Engineer: A tyrosine stands out on a helix of our target, a LAGLIDADG homing endonuclease from Enterobacteriaceae, where an antibody Fv spans a surface of helices and loops.

The target sequence is: MDTDFWKDFFDCFLNSWLPGIVTFALGILYSSIVEKRKLRQKLKNDLLEIFIPVFNSGNKITFEIAENTYKKMNGTFNTYQRIYPGIFKREAEKRLSELLTEGFIIKGNINKKFFEPDDIEKLIKAL

The starting Fv is: VH: EVQLVESGGGLVQPGGSLRLSCAASGYSIFGYFMHWVRQAPGKGLEWVGYNYALDGKTNYNEKFKGRFTISSDKSKNTAYLQMNSLRAEDTAVYYCSRSEPPYILSYWGQGTLVTVSS VL: DIQMTQSPSSLSASVGDRVTITCRASQAIDNAVAWYQQKPGKAPKLLIYSASYLKTGVPSRFSGSGSGTDFTLTISSLQPEDFATYYCQEFYSKITTFGQGTKVEIK

Analyst: That tyrosine is Y70. Target residues have no prefix, while H: and L: mark the antibody's heavy and light chains, each numbered sequentially. All structures and binding effects here are computed predictions, not measurements.

Engineer: What happens with Y to G at position H:32 and S to K at position L:50?

Analyst: Predicted affinity is far lower. H:Y32 only grazes the helix around N74, but L:S50, in CDR-L2, packs against F63 and hydrogen-bonds to the G108 backbone. The mutant has no reliable placement, so neither change can be singled out.

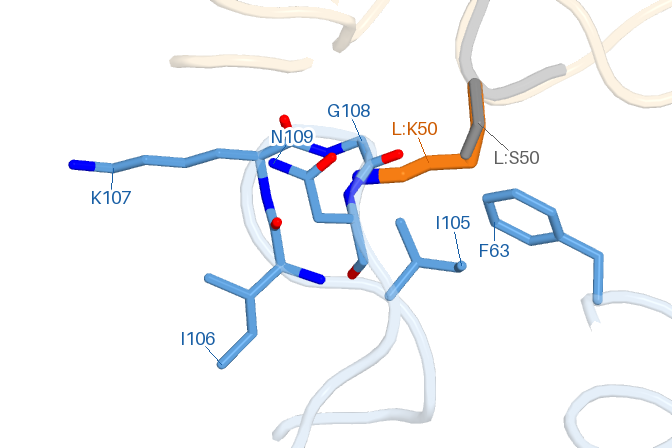
S to K at position L:50, overlaid on the earlier design's pose near F63 and G108, with the old side chain gray, the new orange and target residues blue. Only one of the repeated predictions is pictured each time, with dashes for its possible hydrogen bonds; a bond that most other predictions lack is treated as absent in the text.

Engineer: And S to H at position L:50, with Y to N at position L:53?

Analyst: The modelled interface deteriorates sharply, and the pose is again uncertain. Both original residues rest against F63, so the pair may spoil the fit around that ring.

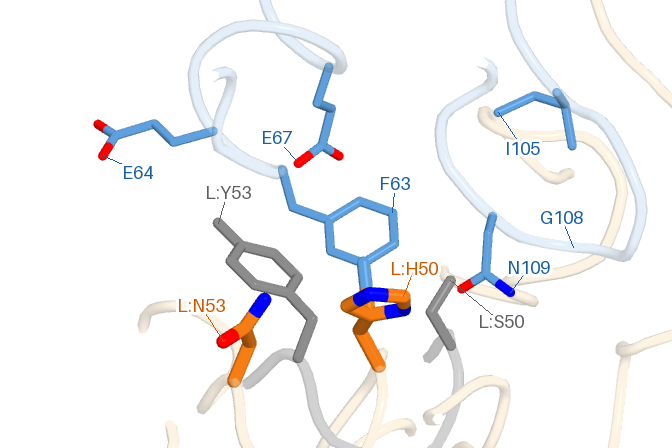
S to H at position L:50 and Y to N at position L:53, near F63 and G108.

Engineer: How about P to K at position H:102 and S to N at position L:50?

Analyst: This is predicted to be very harmful, with no dependable pose. H:P102 has no stable target contact here, though proline may brace CDR-H3. Every replacement of L:S50 is larger, which suggests limited room, but each comes with another change.

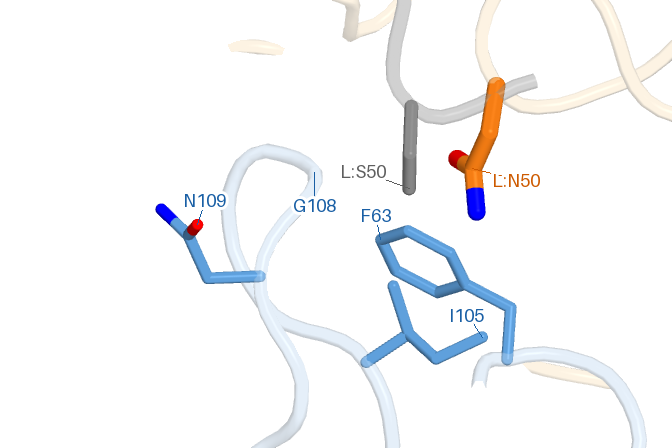
S to N at position L:50, beside F63 and G108.

Engineer: What about Y to V at position H:52 and Y to H at position L:53?

Analyst: The pair is predicted to weaken binding. Histidine still meets F63, but valine, in CDR-H2, gives up tyrosine's hydrogen bond and most of its packing with T101. Backbone bonds to N78 and K107 also vanish, and a new salt bridge from H:E100 to K71 apparently cannot compensate.

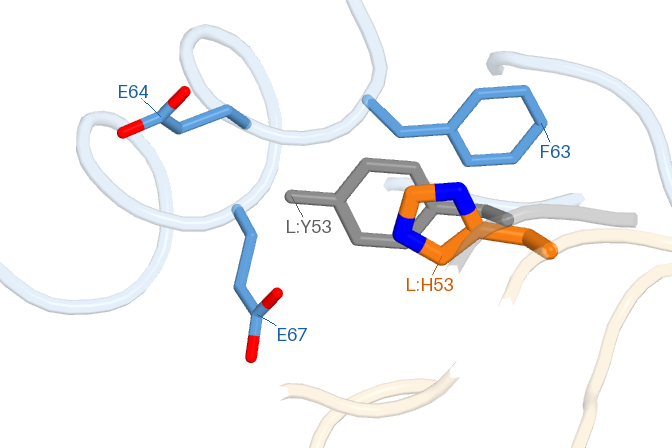
Y to H at position L:53, near F63 and E67.

Engineer: What does G to T at position H:31 do?

Analyst: The modelled interface improves, making this mutant the current lead. Threonine keeps glycine's backbone bond to N74 and adds hydrogen bonds to N74 and N78. A short hydroxyl side chain probably suits these amides, even though neighbouring H:F30 in CDR-H1 loses its backbone bond to N78.

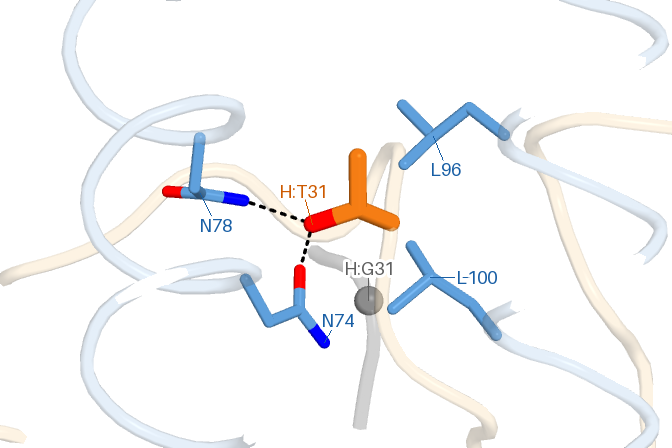
G to T at position H:31, beside N74 and N78.

Engineer: And S to G at position H:28, with E to D at position H:100?

Analyst: Predicted affinity is higher, so both changes join the current lead. Glycine retains the backbone bond to N78, while H:F30 regains its own and packs against R82. In CDR-H3, glutamate touches Y70 and K71, the shorter aspartate just K71. Glycine's flexibility may help CDR-H1 settle, but this pair cannot apportion credit.

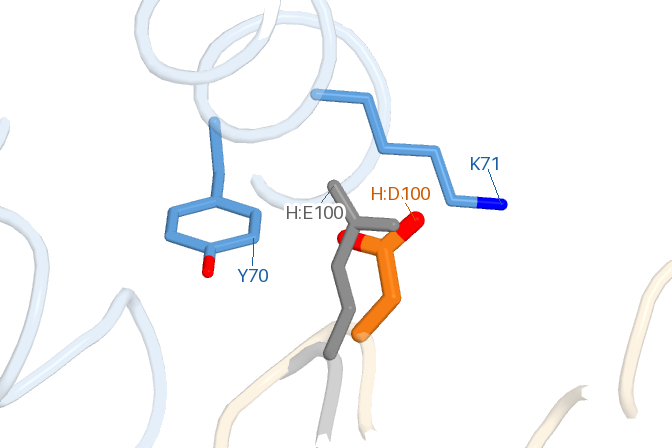
E to D at position H:100, near Y70 and K71.

Engineer: How does D to E at position L:30 fare?

Analyst: It is predicted to be harmless but no help, and the current lead stays. Both acids lie against K107, and the longer glutamate also hydrogen-bonds to N109. That bond may simply replace one to water.

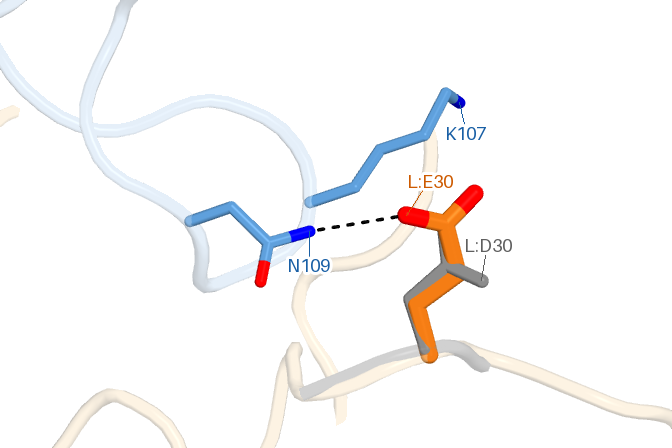
D to E at position L:30, beside K107 and N109.

Engineer: And G to R at position H:28?

Analyst: Predicted affinity is lower. The backbone bond to N78 survives, but arginine presses against R82, and the neighbouring positive charges plausibly repel.

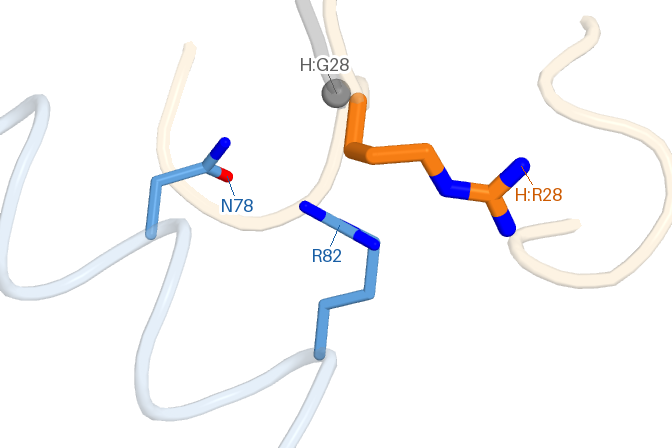
G to R at position H:28, near N78 and R82.

Engineer: What about Y to L at position H:52 and N to Y at position L:31?

Analyst: Together they are predicted to strengthen binding, and this becomes the current lead. Leucine leaves T101 and only brushes S97 and L100. Tyrosine, in CDR-L1, keeps asparagine's backbone pairing with K107 and packing against G108, but drops the N109 bond. The gain may come indirectly, as H:F30 now reaches F88, H:T31 reaches L100 and H:Y32 reaches Y70.

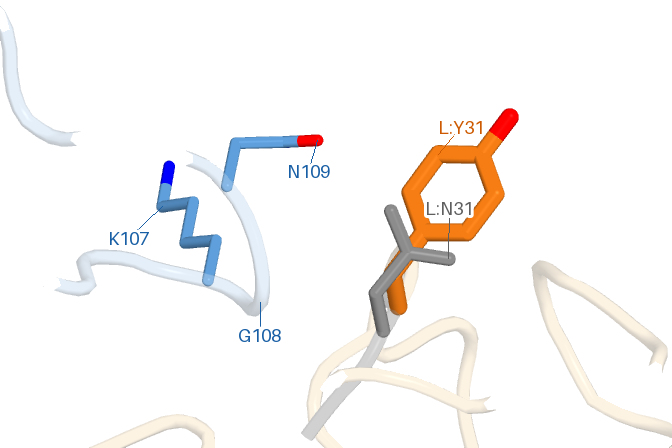
N to Y at position L:31, along K107, G108 and N109.

Engineer: And P to L at position H:101, with Y to R at position L:92?

Analyst: The modelled interface deteriorates. Proline sits against F104 and I105, whereas leucine keeps I105 but trades F104 for E67 and Y70. Nearby CDR-H3 residues lose packing too, perhaps because the loop is less rigid. In CDR-L3, arginine scarcely meets K107, a like charge that tyrosine lies against.

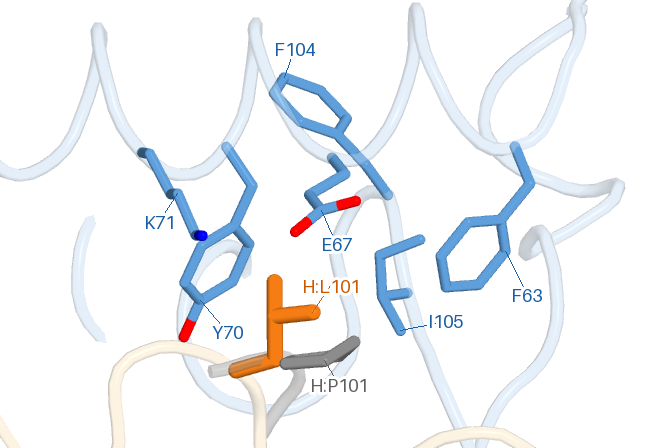
P to L at position H:101, among E67, Y70, F104 and I105.

Engineer: What follows from Y to F at position H:103 and Y to E at position L:31?

Analyst: They are predicted to be harmful. Phenylalanine lacks the hydroxyl that bonds to the T101 backbone, and it loses steady target contact. Glutamate stays against G108 and gains an N109 bond, but forfeits the backbone pairing with K107. The salt bridge from L:K55 to E67 also goes, so either chain could be responsible.

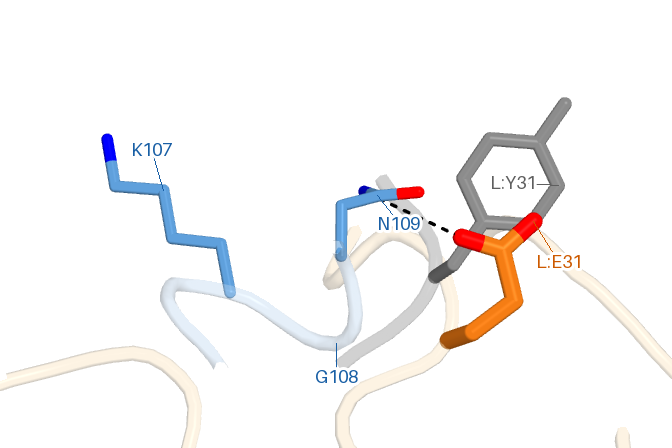
Y to E at position L:31, along K107, G108 and N109.

Engineer: And D to I at position H:55?

Analyst: This is predicted to weaken binding greatly. Aspartate, in CDR-H2, hydrogen-bonds to S97; isoleucine cannot, and merely skims T101. H:F30 also lets go of N78 and F88, and H:Y32 of Y70, suggesting that this polar contact helps seat the heavy chain.

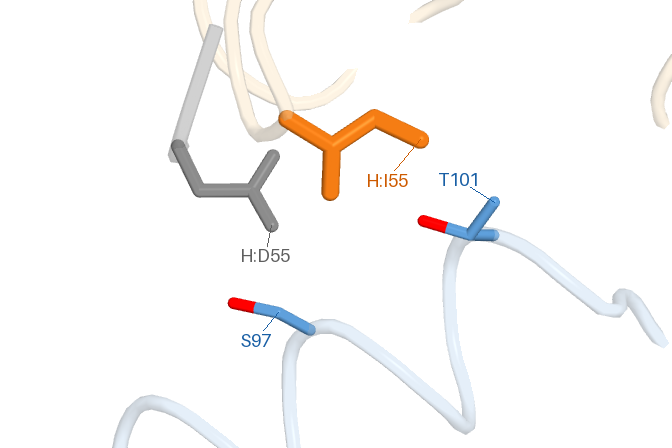
D to I at position H:55, near S97 and T101.

Engineer: What about G to S at position H:28?

Analyst: The modelled interface deteriorates. Serine keeps the backbone bond to N78 and adds packing against R82, yet H:F30 loses its N78 bond, and H:Y32 and H:P102 leave Y70. Even a small, uncharged side chain seems to displace the loop.

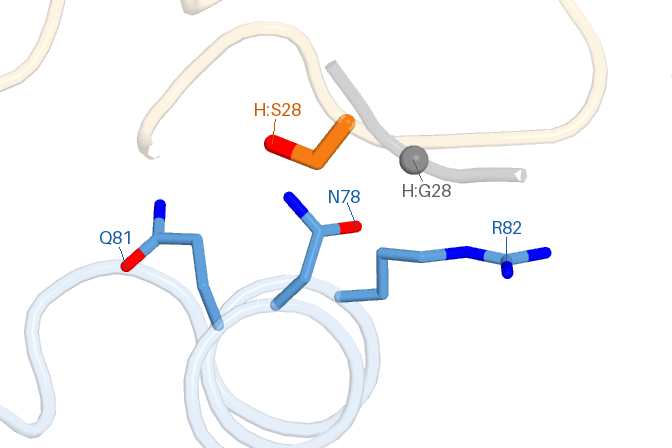
G to S at position H:28, near N78 and R82.

Engineer: And F to L at position H:30, with S to L at position H:99?

Analyst: Predicted affinity falls steeply, and no trustworthy pose emerges. H:F30 nestles against Q81 and F88, while H:S99 hardly reaches Y70. Losing an aromatic ring or crowding the base of CDR-H3 could each explain it.

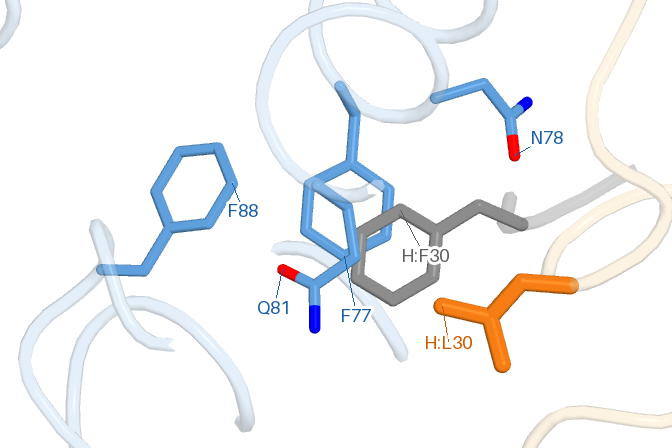
F to L at position H:30, near N78, Q81 and F88.

Engineer: How about G to Q at position H:28 and F to S at position H:33?

Analyst: The pair is predicted to be very harmful. Glutamine keeps the backbone bond and leans on N78 and R82, while H:F30 loses N78 and F88. Serine abandons phenylalanine's packing against L100 and T101, probably leaving that nonpolar patch uncovered.

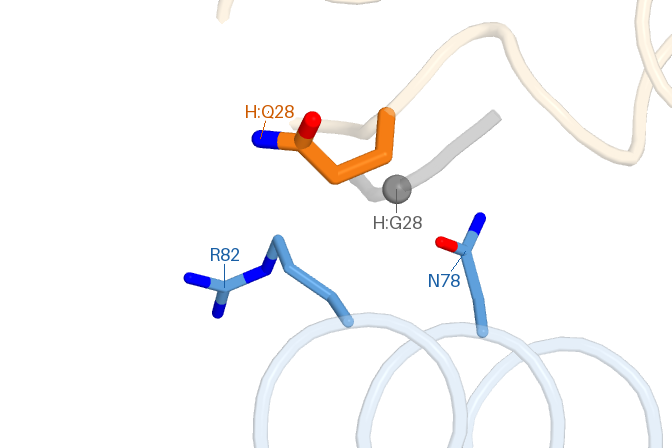
G to Q at position H:28, beside N78 and R82.

Engineer: And Y to V at position H:32, with S to H at position H:99?

Analyst: Predicted affinity is much lower. H:Y32 covers Y70 and N74, whereas valine only grazes N74. Histidine, like serine, hardly meets Y70, and H:K57 loses its bond to S97. The missing ring is a plausible cause, though not an isolated one.

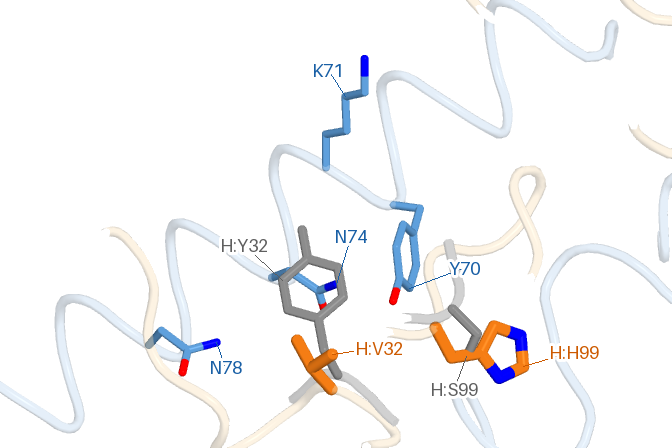
Y to V at position H:32 and S to H at position H:99, near Y70 and N74.

Engineer: Which design comes out best?

Analyst: The current lead, carrying H:G28, H:T31, H:L52, H:D100 and L:Y31. Its interface is confidently modelled, and its predicted affinity is far higher than at the start.

Its sequence is: VH: EVQLVESGGGLVQPGGSLRLSCAASGYGIFTYFMHWVRQAPGKGLEWVGYNLALDGKTNYNEKFKGRFTISSDKSKNTAYLQMNSLRAEDTAVYYCSRSDPPYILSYWGQGTLVTVSS VL: DIQMTQSPSSLSASVGDRVTITCRASQAIDYAVAWYQQKPGKAPKLLIYSASYLKTGVPSRFSGSGSGTDFTLTISSLQPEDFATYYCQEFYSKITTFGQGTKVEIK

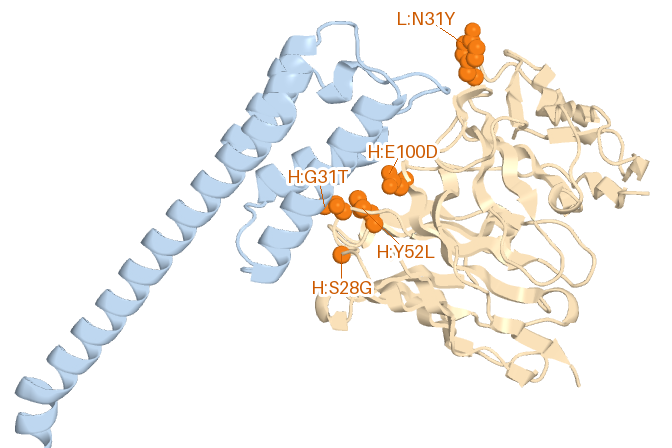
The whole final complex, with the target pale blue, the binder pale orange and side chains that differ from the start as orange spheres.

Engineer: So what does this target want from a binder?

Analyst: Single changes give the clearest evidence: the predictions favor glycine at H:28 near R82, threonine at H:31 for N74 and N78, and aspartate at H:55 for S97. Either acid suits L:30.

Paired changes and contacts more tentatively favor aromatic rings at H:30, H:32 and H:33 against F88, Y70 and L100, prolines at H:101 and H:102 against F104, and tyrosine at H:103 for T101. On the light chain, they favor a small L:S50 beside F63 and G108, tyrosines at L:31 and L:92 along K107, and L:Y49 and L:K55 as polar partners for E67.

The predictions argue against adding a side chain at H:28, making H:55 nonpolar and, less certainly, enlarging L:50 or H:99 or removing the CDR-H1 rings.